Mutating a nanobody against a bacterial HEPN domain protein

The target was a bacterial HEPN domain protein, and the binder a 119-residue nanobody.

Target sequence: MSEQVEKWLLKAEHDLIVARNESKIEGAPTDVICFHCQQAVEKYLKAFLTHHQVDMRRTHNIAELLTLCIEKDRDFEELKKRRIYELTIYAVQVRYPDDFYIPSPEETTEALTMAEYTRAFVMRKLS

Starting nanobody: QVQLVESGGGLVQAGGSLRLSCTASGRTFVLLQMAWFRQAPGKEREFLATVRWFNGRTYYMDSVKGRFTISRDKGKNTVYLQMDSLKPEDTAVYYCTALAVDGDVPDYWGQGTQVTVSS

Backbone model:
């Protein structure tokens, strides 16, 4: 495993550690939790693409990264079925004047589930 | 690119109802969220309501809560605004907006549809 792949995985693990730890806190800041879930997923996909030496310089979001992953390994269709690209909303500046982007407990749990699933999926592919 | 087309506006008597529709179309894209705004002549554009695309979670401004209902039909890429108990002060151009993934994550706006509420 290359040094760059290990760096992507380390950064993704740090994002997921933050998300997990914040989720245990009373009155947890769900927007921060969901943001770090999105960041972790993005970085896990980047680790896979880096391992396969795929040029991702023109990618801007999870959906684009996932398209490249699917081109390399069709099993990544499973992550598309789980709709992981929807995490993008947690990293995008809300464009409405009354920015009430506070994820619900249900949305937060779903984001954590997506991030954990993506982690397990990518780690299996890199093993 | 995503195009948004509103419809369902028109003239209605005070106390009446209207249902606005907005359909998203274009090449490959994924909706994340849609919203309704309005703008009366000489006034600032006002956010009204929004719906999260994948789970249908909604949020309303207090000014329309209880009178307006936002909903969506995922199969038709269409968002609705059901407007009940309409008042003359609801007279405005109503705009739909969307946050969508189509290679980037841009913010899309429709052309607007006029709603006029007569006394």
């Amino acid at each position: 495993m290359s040094e760059q792949v290990e760096k992507w995985l380390l950064k993704a693990e740090h994002d997921l550690i933050v998300a997990r730890n914040e989720s245990k806190i009373e009155g947890a800041p769900t927007d921060v939790i969901c943001f770090h879930c999105q960041q972790a997923v993005e970085k896990y996909l980047k680790a896979f693409l880096t391992h396969h030496q795929v040029d991702m310089r023109r990618t801007h979001n999870i959906a684009e990264l996932l398209t490249l992953c699917i081109e390399k390994d069709r099993d990544f269709e499973e992550l598309k079925k789980r709709r992981i690209y929807e995490l993008t909303i947690y990293a995008v500046q809300v464009r409405y004047p009354d920015d009430f982007y506070i994820p619900s407990p249900e949305e937060t749990t779903e984001a954590l589930t997506m991030a954990e699933y993506t982690r397990a999926f990518v780690m299996r592919k890199l093993s | 690119q995503v195009q948004l087309v509103e419809s369902g506006g028109g003239l209605v008597q005070a106390g009446g109802s209207l249902r606005l529709s907005c359909t998203a179309s274009g090449r490959t894209f994924v909706l994340l969220q849609m919203a309704w705004f309005r703008q009366a002549p000489g006034k600032e554009r006002e956010f009204l309501a929004t719906v999260r695309w994948f789970n249908g979670r909604t949020y309303y401004m207090d000014s329309v809560k209880g009178r307006f209902t936002i909903s969506r039909d995922k199969g038709k890429n269409t968002v609705y605004l059901q407007m009940d108990s309409l008042k003359p002060e609801d007279t405005a151009v109503y705009y739909c907006t969307a946050l969508a993934v189509d290679g980037d994550v841009p913010d899309y706006w429709g052309q607007g549809t006029q709603v006029t509420v007569s006394s």

The site ran from the target's helical Glu86 and Ile89, through an aromatic-rich loop, to Glu107. Numbering is sequential along each chain, not by an antibody scheme. All structures and binding verdicts here came from computation, not measurement. Each candidate was built on, and compared with, the best design so far, the incumbent.

1. Q33L/G103H/D107E changed the binder's Gln33 (CDR1), which lay against target Ile89 and Tyr96, and its Gly103 and Asp107 (CDR3), near target Glu64 and Arg95. What the trio did, basically, was boost predicted binding, and it became the incumbent. Leu33 met target Tyr96 and Phe100, His103 hydrogen-bonded to target Glu64, and the binder's Glu107 salt-bridged target Arg95. Any of these could have helped.

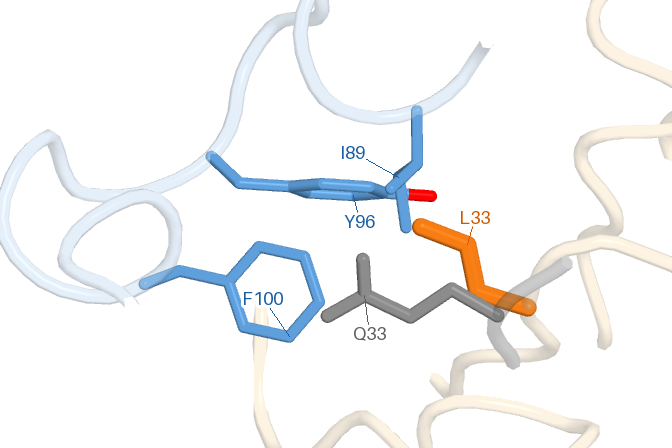
Q33L by target Ile89, Tyr96 and Phe100, with the old side chain gray, the new one orange and target residues blue. Only one of the repeated predictions is pictured each time, with dashes for its possible hydrogen bonds; a bond that most other predictions lack is treated as absent in the text.

2. R52N/H103P/P106S replaced the binder's Arg52 (CDR2), salt-bridged to target Glu107, His103, bonded to target Glu64, and Pro106, which had no steady partner. This raised a flag for possible affinity loss in the prediction. Asn52 hydrogen-bonded to target Tyr101 and Glu107, but Pro103 offered only a backbone bond to target Asn61. Losing histidine's polar ring may have been the cost.

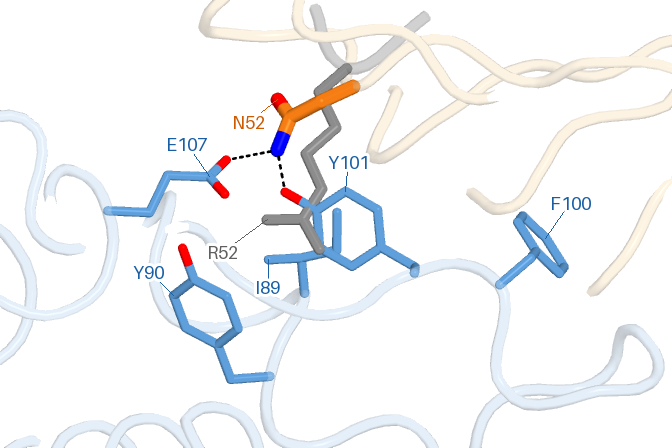
R52N by target Ile89, Tyr90, Phe100, Tyr101 and Glu107.

3. T50K/R52L/Y59W altered CDR2, where Thr50 touched target Phe100, Arg52 paired with target Glu107, and Tyr59 met target Pro97 and Asp99. According to the structural model, binding decreased sharply. No reliable complex emerged, so contacts could not explain why.

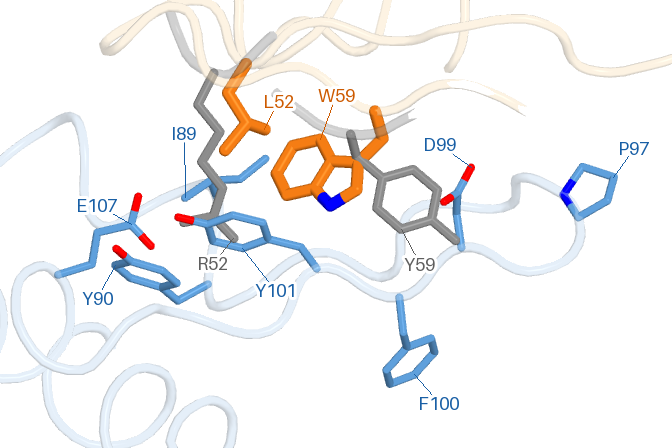
R52L and Y59W by target Ile89, Pro97, Phe100 and Glu107.

4. R52N/L99W/P106S repeated two mutations from candidate 2, kept His103, and enlarged the binder's Leu99 (CDR3), which touched target Val94. The predicted consequence was greatly strengthened binding, making this the incumbent. Trp99 lay against target Val92 and Phe100, while Asn52 bonded to target Tyr101 and Glu107. The contrast with candidate 2 pointed to tryptophan's broad surface, the retained histidine, or both.

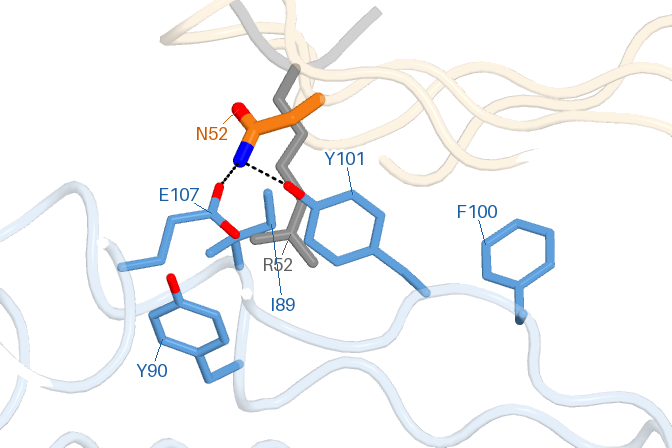
R52N by target Ile89, Tyr90, Phe100, Tyr101 and Glu107.

5. L32F/R57K/D102S changed the binder's Leu32, against target Thr88 and Ile89, the unengaged Asp102, and Arg57, which bonded to target Tyr101, Glu107 and the Ile102 backbone. Our model suggested that this badly hindered recognition. Phe32 added target Val92, but Lys57 merely rested on target Tyr101. Lysine kept the charge yet probably could not replace arginine's branched hydrogen-bonding group.

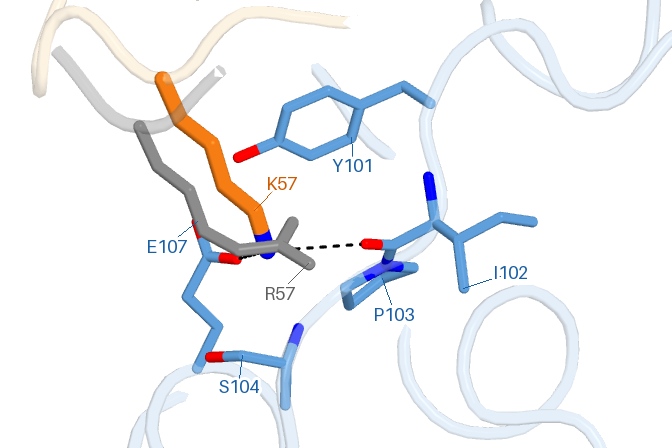
R57K by target Tyr101, Ile102, Ser104 and Glu107.

6. N52R/W99R/H103G replaced the binder's Asn52, bonded to target Tyr101 and Glu107, Trp99, against target Val92 and Phe100, and His103, engaging target His60, Asn61 and Glu64. What this did, basically, was slash predicted binding. The nanobody shifted, and Arg52 salt-bridged target Glu86, Glu107 and Glu110. Those pairings apparently could not offset losing the rings at binder positions 99 and 103.

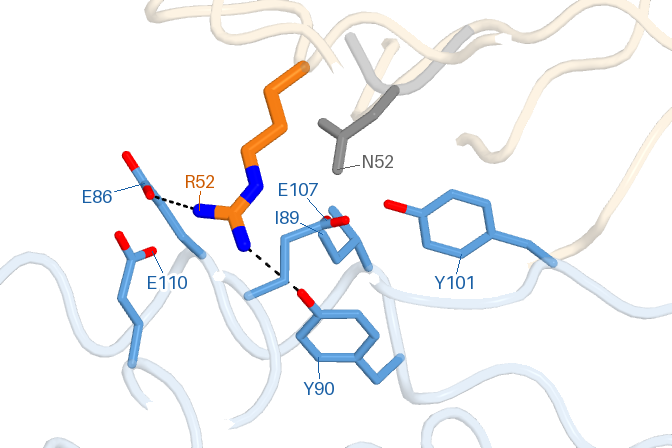
N52R by target Glu86, Tyr101, Glu107 and Glu110.

7. F54G/V101I/V105L changed the binder's Phe54, against target Glu86 and Ile89, Val101, against target Asn61, and Val105, grazing target Thr88 and Val92. The model flagged a possible affinity loss. Leu105 made fuller contact, but Gly54 and Ile101 only brushed the target, and the binder's Asp104 approached the like-charged target Glu64. Lost aromatic packing and repulsion were both plausible causes.

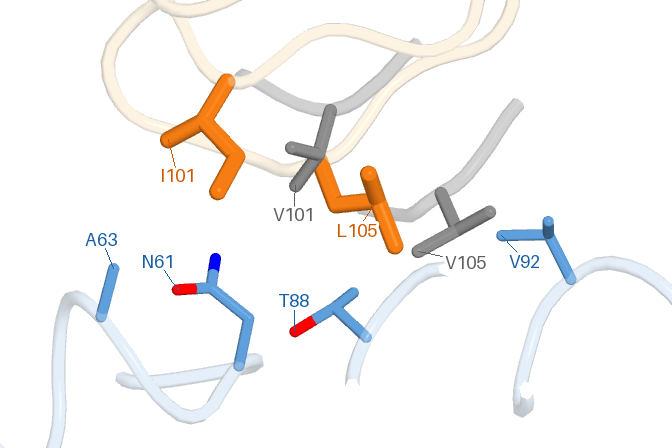
V105L and V101I by target Asn61, Ala63, Thr88 and Val92.

8. L33I/W99I/H103P swapped the binder's Leu33, against target Ile89, Val92 and Tyr101, Trp99, against target Val92 and Phe100, and His103, bonded to target Glu64. According to the structural model, binding fell steeply. Ile33 kept only target Ile89, Ile99 only Val92, and Pro103 only its backbone bond to Asn61. Hydrophobicity seemed insufficient without the reach and shape.

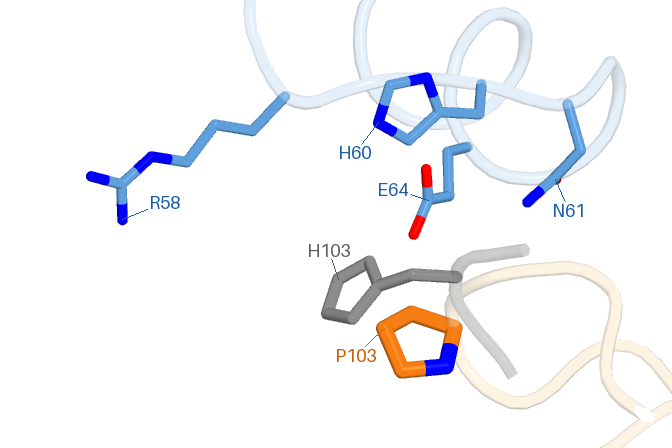
H103P by target Arg58, His60, Asn61 and Glu64.

9. L33F/R57L/H103Q replaced the binder's Leu33, beside target Ile89, Arg57, paired with target Glu107, and His103, bonded to target Glu64. The computed consequence was severely weakened binding. The nanobody could not be placed dependably, leaving the cause open, though leucine cannot make arginine's polar bonds.

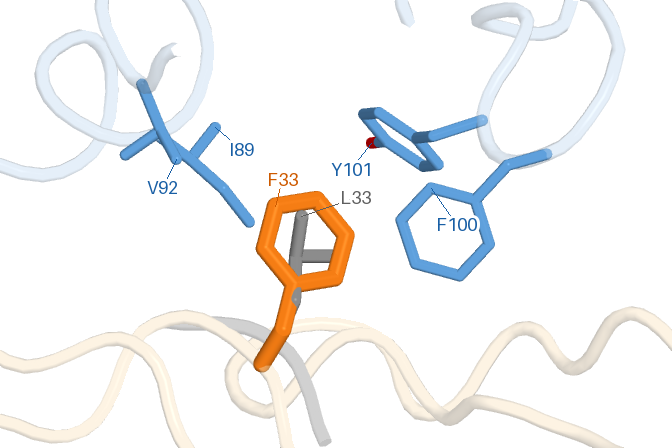
L33F by target Ile89, Val92, Phe100 and Tyr101.

10. F54Y/Y59V changed the binder's Phe54, against target Glu86 and Ile89, and Tyr59, along target Phe100, Tyr101 and Ile102. Our model suggested that the pair hindered recognition. Tyr54 kept the same partners, while Val59 retained only target Tyr101. Either the added hydroxyl or valine's branched shape might have fitted poorly.

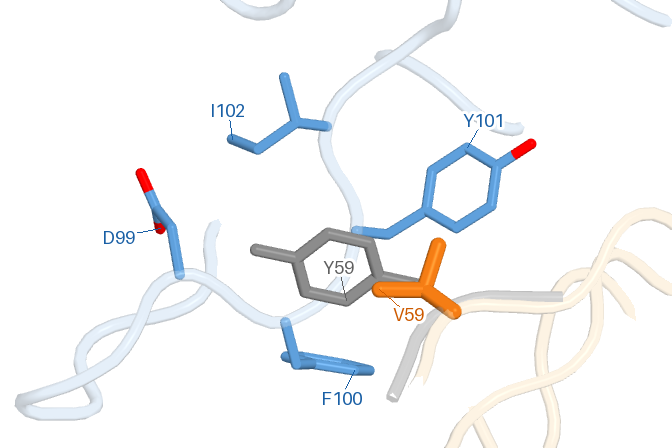
Y59V by target Asp99, Phe100, Tyr101 and Ile102.

11. N52R/H103G again replaced the binder's Asn52, bonded to target Tyr101 and Glu107, and His103, bonded to target Asn61 and Glu64, this time keeping Trp99. What it did, basically, was greatly reduce predicted binding. Arg52 salt-bridged target Glu107, but the nanobody shifted, Gly103 made only glancing contact, and Trp99 lost target Phe100. The tryptophan seemed to depend on support from elsewhere.

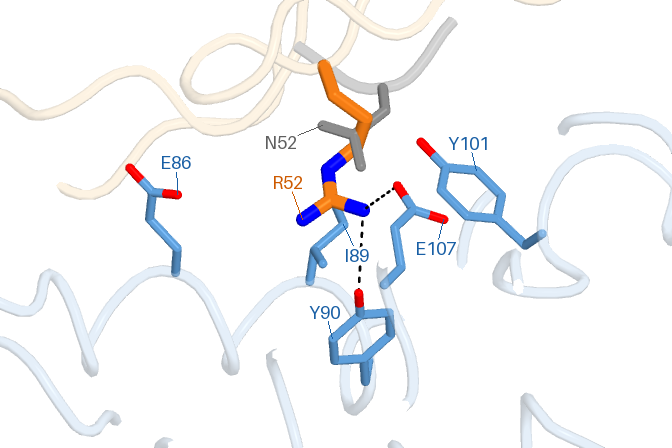
N52R by target Ile89, Tyr90, Tyr101 and Glu107.

12. N52S/F54A/V101Y changed the binder's Asn52, bonded to target Tyr101 and Glu107, Phe54, against target Glu86 and Ile89, and Val101, against target Asn61. The prediction flagged a possible large affinity loss. Ser52 lacked the hydrogen bonds and Ala54 had no lasting contact. The binder's new Tyr101 reached target Ala63, Lys80 and Tyr85, apparently too little compensation for a trimmed CDR2.

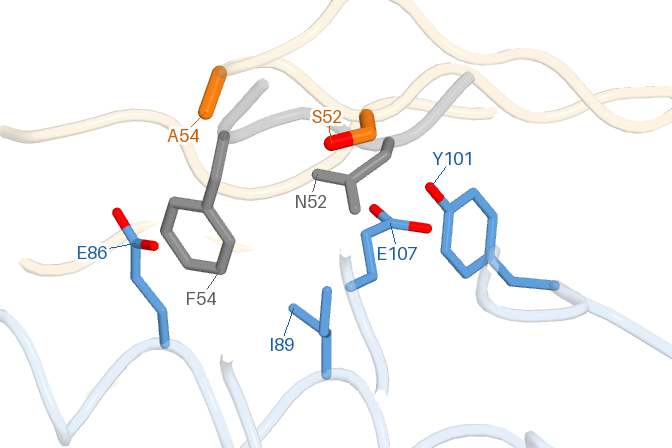
N52S and F54A by target Glu86, Ile89, Tyr101 and Glu107.

13. L32Y/L33M/R57S replaced the binder's Leu32 and Leu33, both against target Ile89, and Arg57, bonded to target Tyr101, Ile102 and Glu107. According to the structural model, binding dropped heavily. Tyr32 and Met33 still covered target Ile89, whereas Ser57 only skimmed target Tyr101 and Glu107. As in candidate 5, the missing arginine was a likely contributor.

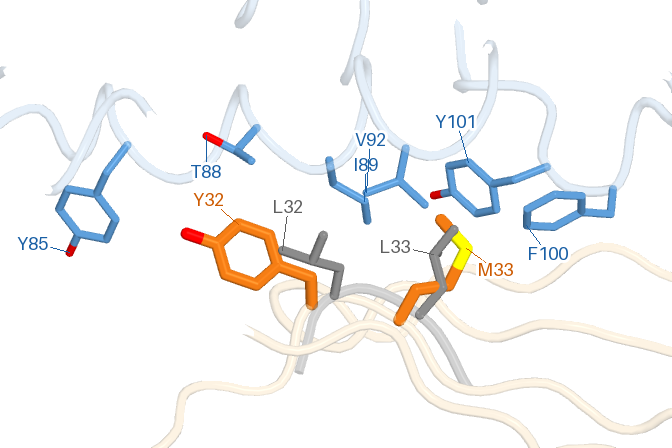
L33M and L32Y by target Thr88, Ile89, Phe100 and Tyr101.

14. L33Q/Y59F changed the binder's Leu33, against target Ile89, Val92 and Tyr101, and Tyr59, along target Phe100 through Ile102. The modelled consequence was much weaker binding. Gln33 met target Val94 and Tyr96 instead, and Phe59 met target Pro97. A polar amide may have suited the hydrophobic patch poorly, though the lost hydroxyl could also have mattered.

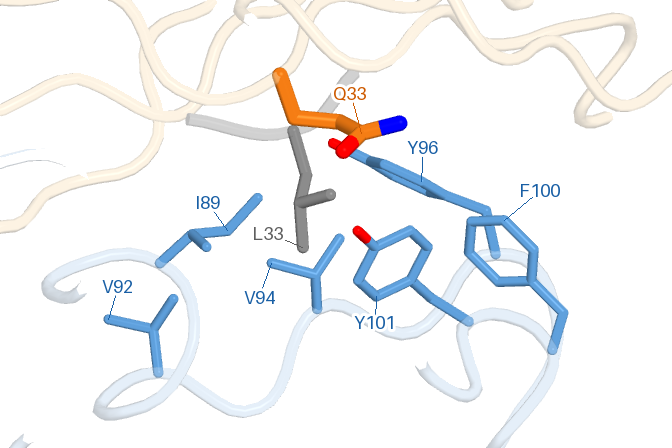
L33Q by target Ile89, Val92, Tyr96 and Tyr101.

15. A35K/N55A/V105P altered the binder's Ala35, with no steady partner, Asn55, bonded to target Glu107, and Val105, grazing target Thr88 and Val92. Our model suggested that this strongly hindered recognition. It gave no trustworthy arrangement, so a bulky new charge, a deleted amide and a stiffened CDR3 all remained suspects.

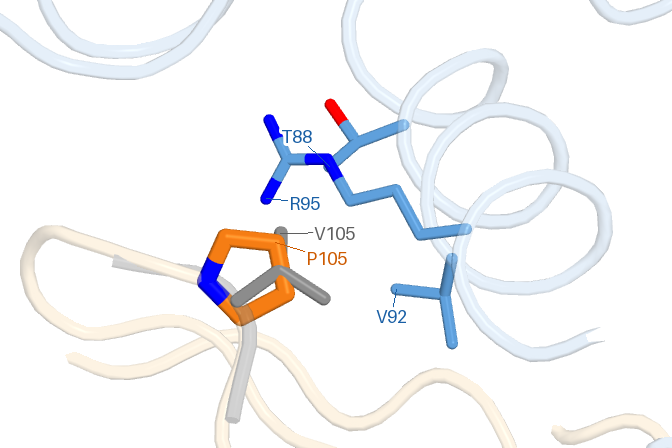
V105P by target Thr88, Val92 and Arg95.

16. T28G/Y59S shrank the binder's Thr28, which had no lasting contact, and Tyr59, along target Phe100 through Ile102. What the pair did, basically, was boost predicted binding, and it became the incumbent. Gly28 stayed unengaged and Ser59 only brushed target Asp99 and Phe100. These contacts did not explain the gain.

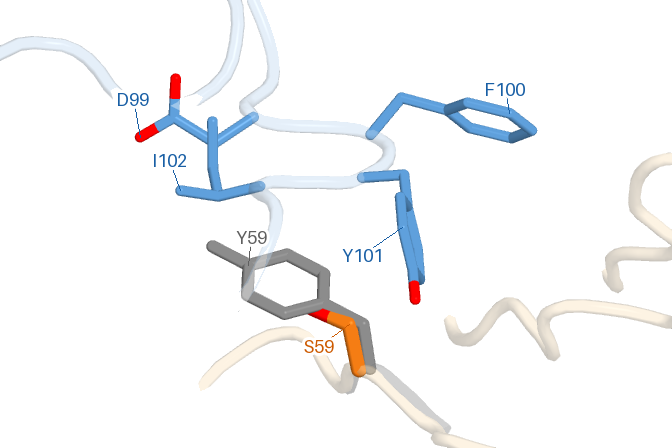
Y59S by target Asp99, Phe100, Tyr101 and Ile102.

Candidate 16 was the best overall, with far better predicted binding than the start and a confidently modelled interface. It carried T28G/Q33L/R52N/Y59S/L99W/G103H/P106S/D107E.

Final nanobody: QVQLVESGGGLVQAGGSLRLSCTASGRGFVLLLMAWFRQAPGKEREFLATVNWFNGRTSYMDSVKGRFTISRDKGKNTVYLQMDSLKPEDTAVYYCTAWAVDHDVSEYWGQGTQVTVSS

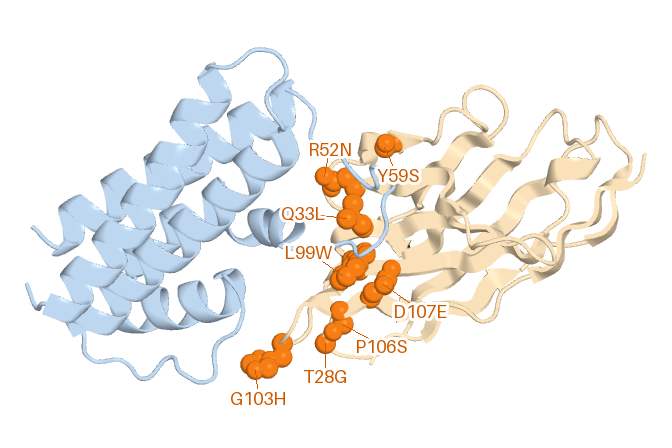
The final complex, target pale blue and binder pale orange, with side chains that differ from the start as orange spheres.

Because mutations always came in groups, preferences at single positions remained inferences. The predictions favored hydrophobic cover for target Ile89, Val92, Phe100 and Tyr101, supplied by the binder's Leu32, Leu33, Phe54 and Trp99. On one flank, they favored hydrogen-bond donors facing target Tyr101 and Glu107: the binder's Asn52, Asn55 and especially Arg57. On the other, they favored the binder's His103 against target His60, Asn61 and Glu64. Binder position 59 did not need a large side chain.

The predictions argued against a polar residue at binder position 33, shrinking Phe54 or Trp99, returning to arginine at 52 in the hope of salt bridges, and giving up Arg57 or His103, even for lysine at 57.